Side-chain edits in a minibinder against a metal-sulfur cluster assembly factor

The target is a metal-sulfur cluster assembly factor from Chloroflexota.

Target sequence: MSDTQPVFLEEDLQRVWDALKEVYDPEIGISVVDLGLVRKIEEVEGELHITMILTAPFCPLAGMIMEQARAAAQAVIDRPVRVTLGTERWDPSMMAAEERQRLGFG

Starting binder sequence: PLEELLREFEELYDELERLGLADDAAEFYRETLDSYLDRIERMEAEGASEEAIREMKREAEEALQQMIWILMILIRKARN

Computed backbone of the complex, before any changes:
Amino acid sequence: MSDTQPVFLEEDLQRVWDALKEVYDPEIGISVVDLGLVRKIEEVEGELHITMILTAPFCPLAGMIMEQARAAAQAVIDRPVRVTLGTERWDPSMMAAEERQRLGFG
Amino acid sequence: PLEELLREFEELYDELERLGLADDAAEFYRETLDSYLDRIERMEAEGASEEAIREMKREAEEALQQMIWILMILIRKARN
């Protein structure tokens, strides 16, 4: 069996990124992608692993946001999807440039 | 700079209240801040090492900075 990987993964990744752009932080009302909360998407042993962070420690909605992201990604890819919490501390420099500028963070 | 961050948080929280935007999540942030301050006060009263107290203050400052950024976003979105 061939180990041809990059072409299929790139198209799958684009569909996943597009799906995640429609997942919104319910308090802030900005996409988790535009906030920079999606830190890494990678394939590990046939599964899609998404690493996310949160804008604040101990967010009471963390489980809901992560499950919404998992479900959105799962809807556009036929591999098992796992979402895990990363260890990076969020800051405004992680936001998409347009959102960061619109909100006055430079 | 913990004292400066506390002042900034209080000003932003007061602004959120004036705008009618201080919801349950904003109240959770204030309670979290109070918990950090209580913990630091207890460590000082119990004679914890200076290193332990500095580490707890650093953790509080990092959390406080993130909460400040969130409050700033909420206020600035309300103006758009």

Every structure described here, and every gain or loss in binding, is a computational estimate rather than a measurement.

The first design applies F28L+Q66S+I73V+L74F to the starting binder, which serves as the reference until a design surpasses it. Should these edits be adopted, the target is predicted to be held more weakly. Leu28 loses the target's Phe58, Ser66 gives up hydrogen bonds to target Arg89 and the Trp90 backbone, and Val73 no longer reaches target Trp90 or Leu103. Phe74 settles against target Glu27 and Ile28, but apparently cannot compensate for three smaller side chains.

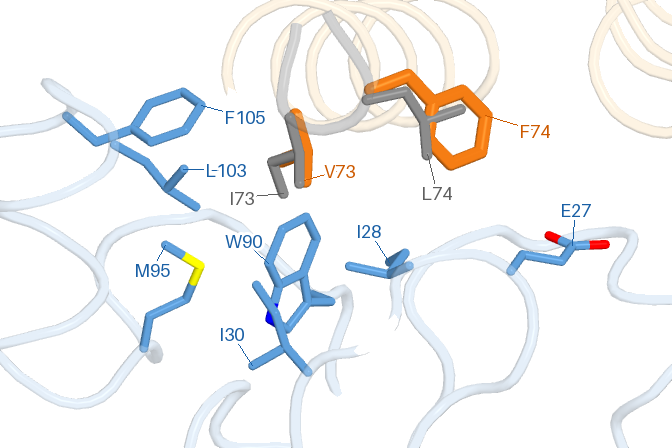
I73V+L74F near target Glu27, Ile28, Trp90, Leu103 and Phe105, with old side chains gray, new ones orange and target residues blue. Each close-up shows one of several predicted models, with close polar atoms joined by dashes; only those that persist from model to model count as bonds in the text.

A26K+F28Y+R76F+N80W likely disfavors complex formation, according to the prediction. Tyr28 adds a hydrogen bond to the backbone of target Phe58, while Lys26 and Trp80 find little to touch. Phe76 still rests on target Leu103 but cannot donate the hydrogen bonds that Arg76 makes to the Leu103 and Gly104 backbone, a plausible source of the decline.

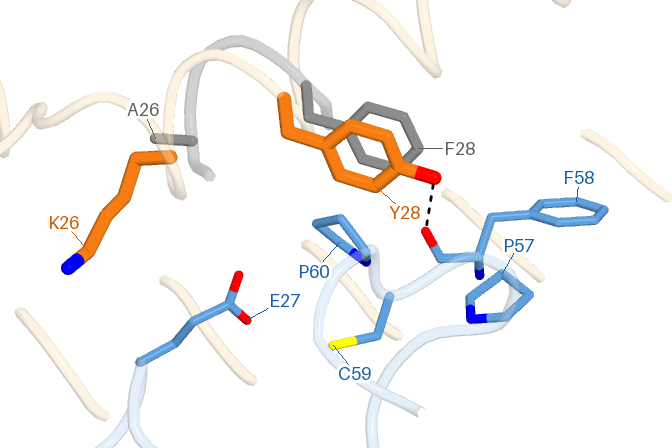
F28Y+A26K with target Glu27, Phe58 and Pro60.

With Y29H+Y36L+Q66M+I73E, predicted binding weakens sharply, and no reliable bound arrangement emerges. In the reference, binder Ile73 lies among target Trp90, Leu103 and Phe105, where burying a carboxylate should be costly. Methionine also lacks the hydrogen-bonding amide of binder Gln66.

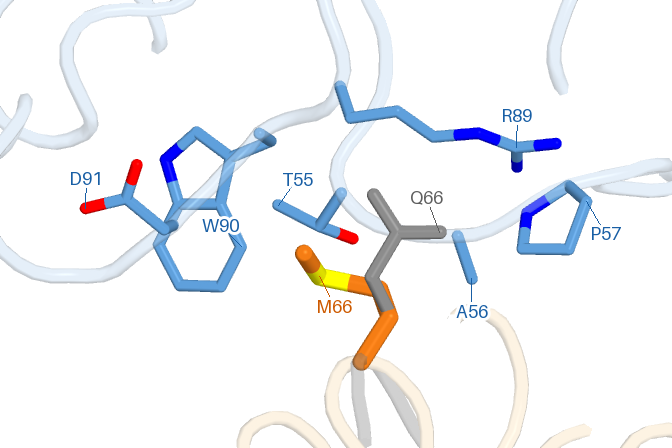
Q66M laid onto the earlier design's pose, near target Thr55, Arg89 and Trp90.

Should Q66I+W69M+I73W+R76Q be adopted, the target is expected to be held far more weakly. The binder cannot be placed with confidence, so only the old contacts offer clues. Binder Trp69 spans target Trp90, Asp91, Pro92 and Phe105, a surface that methionine may cover poorly, and tryptophan may overfill the space occupied by binder Ile73.

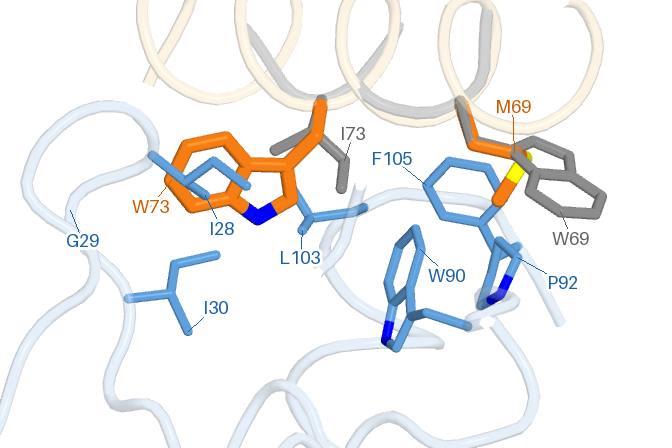
I73W+W69M laid onto the earlier design's pose, near target Trp90, Pro92, Leu103 and Phe105.

Q66E+W69F+I70Y+M72I is predicted to disfavor complex formation strongly, again leaving the binder's position uncertain. The ring at binder position 69 shrinks, while a bulky tyrosine replaces an isoleucine lying against target Thr55 and Ala56. Either could spoil the fit of the third helix.

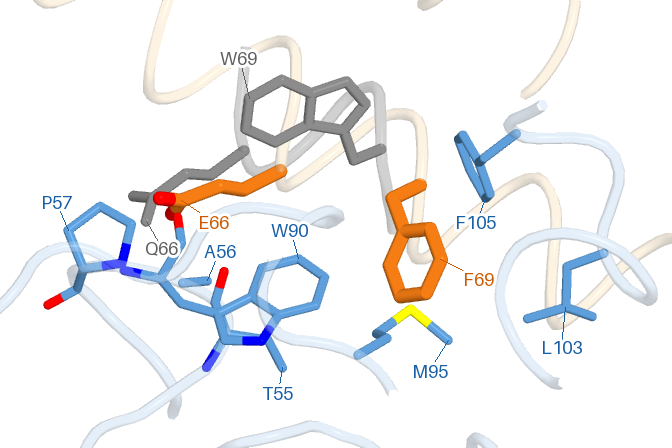
W69F+Q66E with target Thr55, Pro57, Trp90 and Phe105.

With R76D+N80A, computed binding weakens greatly. Asp76 stays against target Leu103 but loses the backbone hydrogen bonds, as expected when an acceptor replaces a donor, and binder Ile73 parts from target Trp90. Because Asn80 only grazes the target in the reference, the loss of arginine is the likelier cause.

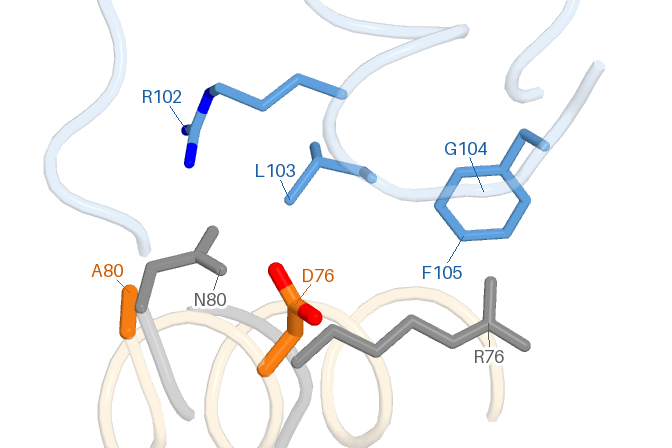
R76D+N80A beside target Arg102, Leu103, Gly104 and Phe105.

Should E62K+I70Q+R76Y+K77F be adopted, the predicted hold on the target will be much weaker. No dependable complex is available to inspect. Lys62 reverses the charge that pairs with target Arg89, Gln70 makes a nonpolar contact polar, and binder Arg76 is removed again, all of which may contribute.

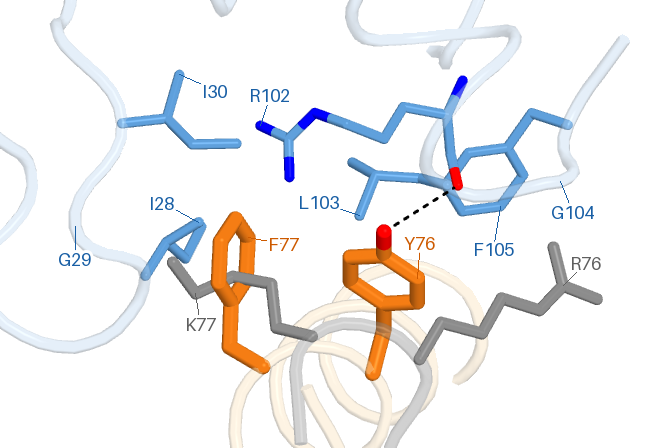
K77F+R76Y with target Ile28, Ile30, Arg102 and Leu103.

Y29H+E62I+I70V+K77M likely favors complex formation, as modelled, and this design becomes the reference. Met77 keeps the contacts with target Ile28 and Ile30 while removing a positive charge near target Arg102, which plausibly relieves repulsion. His29 preserves the hydrogen bond to target Glu27, Val70 meets target Ile28 and Thr55, and binder Ala63 gains contact with target Pro57. Together these changes appear to outweigh the lost salt bridge to target Arg89 and the lost bond from binder Arg76 to target Gly104.

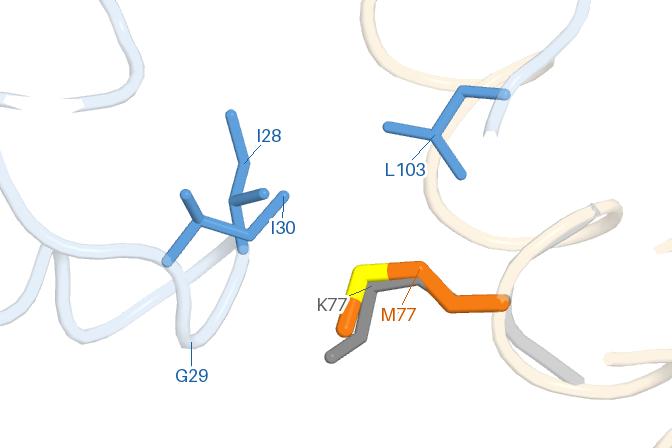
K77M beside target Ile28, Gly29, Ile30 and Leu103.

With L74M+R76M, predicted binding weakens. Met74 and binder Val70 gain contact with target Glu27, and binder Glu59 pairs with target Arg89. Met76, however, touches target Leu103 without bonding to its backbone, which suggests that nonpolar contact alone does not replace arginine.

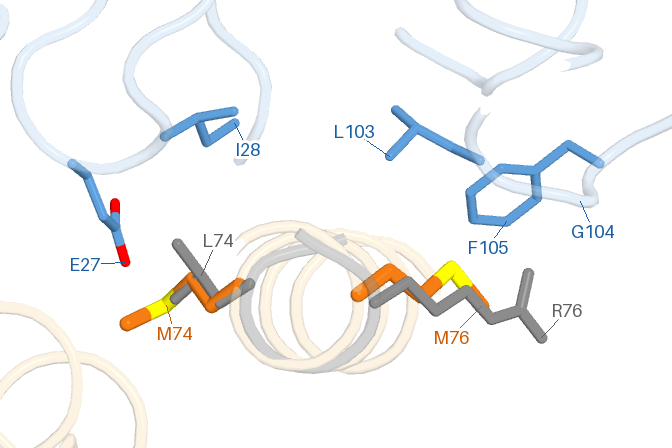
R76M+L74M with target Glu27, Ile28, Leu103 and Gly104.

Should Q66Y+V70N+R76I+N80D be adopted, the target is predicted to be held far more loosely, with no well-defined binding mode. The edits replace binder Gln66 and Arg76, both bonded to the target backbone, and put a polar amide where Val70 meets target Ile28. Their separate costs cannot be resolved.

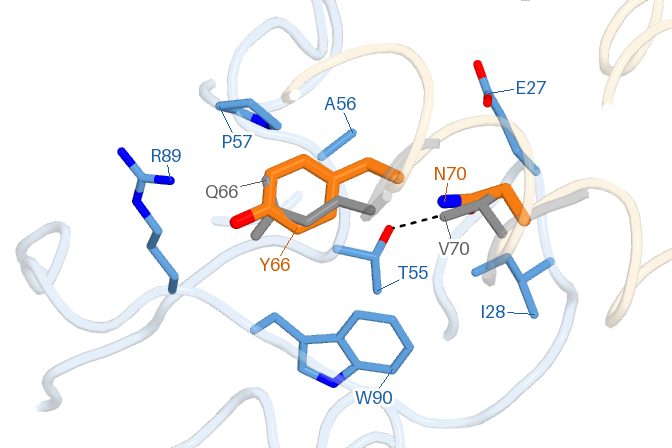
Q66Y+V70N with target Ile28, Thr55, Arg89 and Trp90.

A63Y+W69F is computed to disfavor complex formation heavily. Tyr63 retains target Pro57 and binder Arg76 regains its bond to target Gly104, but Phe69 keeps only target Trp90 and Pro92, losing Asp91. The smaller ring or the added bulk at position 63 may be responsible, although these modest contact changes hardly explain so large a drop.

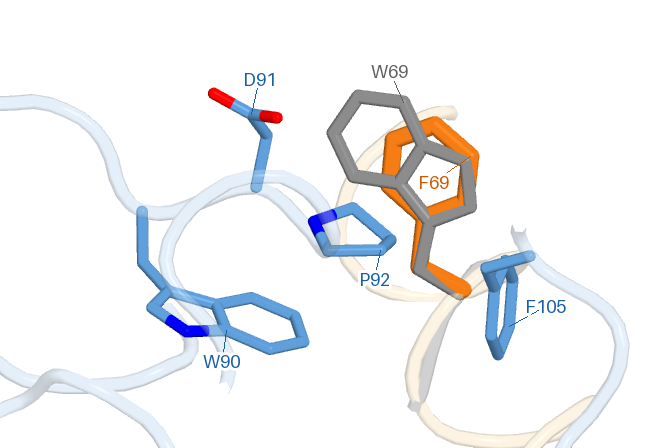
W69F against target Trp90, Asp91, Pro92 and Phe105.

With I62E+A63G, predicted binding improves, and both edits pass into the reference. Glu62 restores the salt bridge to target Arg89 while still lying against it. Gly63 largely gives up target Pro57, but the missing methyl group may let neighbors settle differently: binder Phe28 reaches target Cys59, and binder Gln66 exchanges its bond to target Trp90 for bonds to Arg89 and the Thr55 backbone.

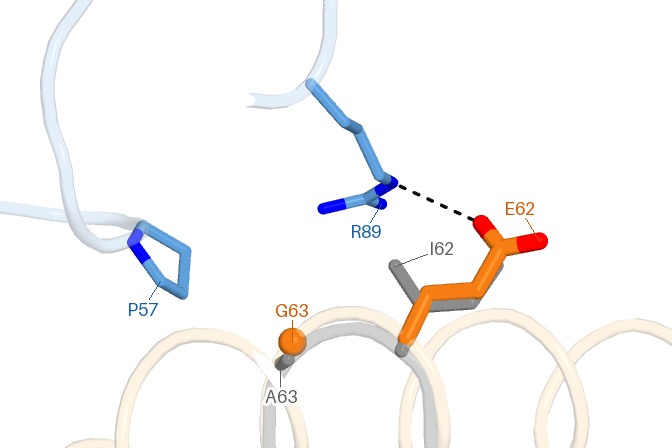
I62E+A63G beside target Pro57 and Arg89.

Should L64I+N80Q be adopted, the target is expected to be held more tightly, so this design becomes the reference. Gln80, one methylene longer than asparagine, reaches the backbone of target Arg102 with a hydrogen bond. Binder Gln66 recovers its bond to target Trp90, while binder Met77 slips from target Ile28. Ile64 makes no lasting target contact, though it may act indirectly.

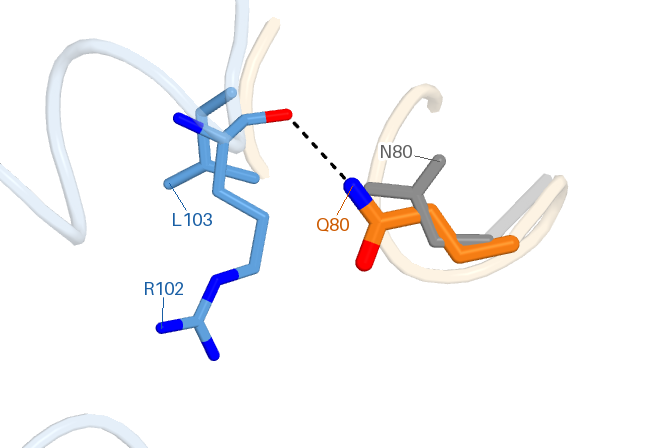
N80Q beside target Arg102 and Leu103.

D14E+H29Q+V70I+M77K likely disfavors complex formation, by a wide computed margin. Gln29 loses the hydrogen bond to target Glu27 that both histidine and tyrosine supply. Lys77 bonds to the backbone of target Ile28 and Gly29 but may renew the repulsion with Arg102. Ile70 adds contact with target Ala56, yet binder Gln66 loses its bond to target Thr55, and Glu14 stays out of the interface. New contacts therefore need not make a better design.

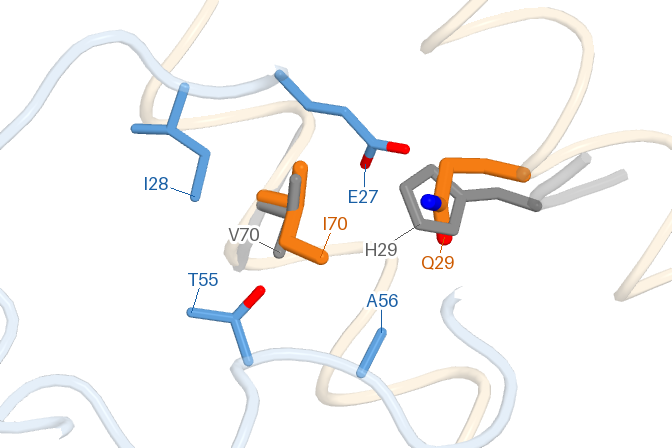
V70I+H29Q with target Glu27, Ile28, Thr55 and Ala56.

With Y36V+E62D, modelled binding weakens. Val36 loses the contacts that the tyrosine makes with target Pro57 and Phe58. The shorter Asp62 maintains the salt bridge to target Arg89, although binder Gln66 loses its bond to that arginine. Either change could account for the decline.

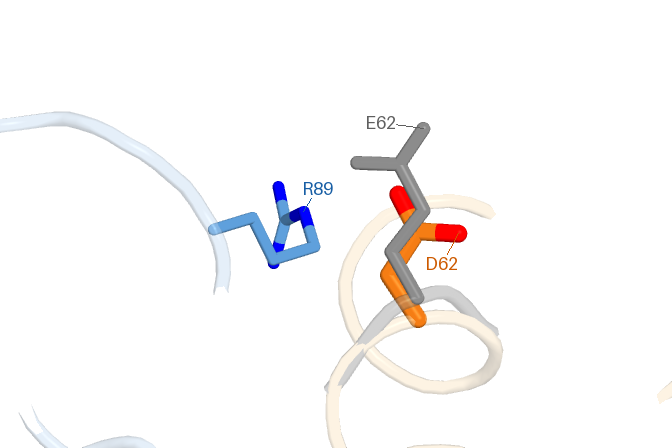
E62D beside target Arg89.

Should D23N+F28H+L33R+R39A be adopted, the target is predicted to be held more tightly, and these edits are carried forward. His28 lies against target Phe58 and Pro60 as phenylalanine does, and the other three positions make no persistent target contact before or after. The contacts do not explain this gain.

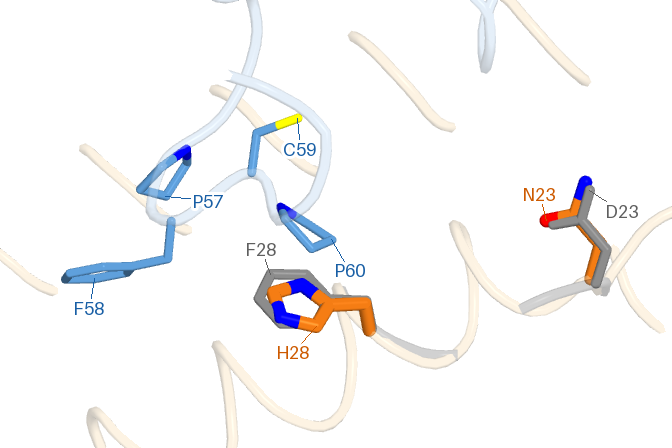
F28H+D23N with target Pro57, Phe58, Cys59 and Pro60.

This last design is the best overall and is predicted to bind far better than the start. It carries D23N+F28H+Y29H+L33R+R39A+A63G+L64I+I70V+K77M+N80Q, and its interface is modelled with confidence.

Final binder sequence: PLEELLREFEELYDELERLGLANDAAEHHRETRDSYLDAIERMEAEGASEEAIREMKREAEEGIQQMIWVLMILIRMARQ

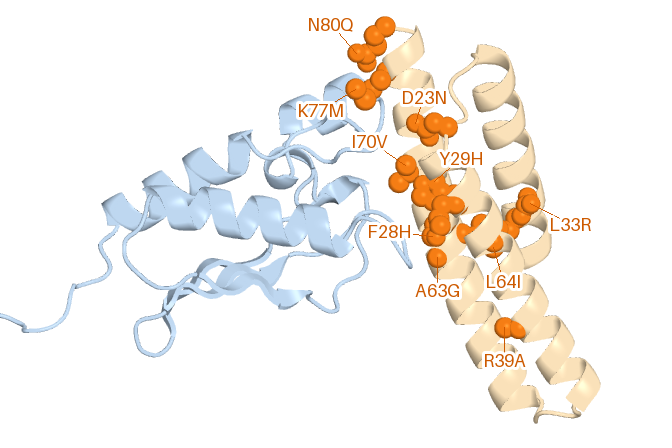
The whole final complex, with the target pale blue, the binder pale orange and side chains that differ from the start as orange spheres.

The predictions favor a binder whose third helix carries most of the interface. Trp69, Met72 and Ile73 cover the nonpolar patch around target Trp90, Leu103 and Phe105, flanked by a compact Val70 and an uncharged Met77. Polar binder residues anchor both ends: Glu62 pairs with target Arg89, while Gln66, Arg76 and Gln80 hydrogen-bond to the target backbone. On the second helix, the favored designs have rings at positions 28 and 36 against target Phe58 and its nearby prolines, and a ring at 29 that bonds to target Glu27.

Because the edits come in groups, each positional preference remains an inference. Within that limit, the predictions argue against positive charge near target Arg89 or at binder position 77, and against large or polar side chains at binder position 70. Most consistently, they favor keeping binder Gln66, Trp69, Ile73 and Arg76, since every design that replaces any of them fares worse.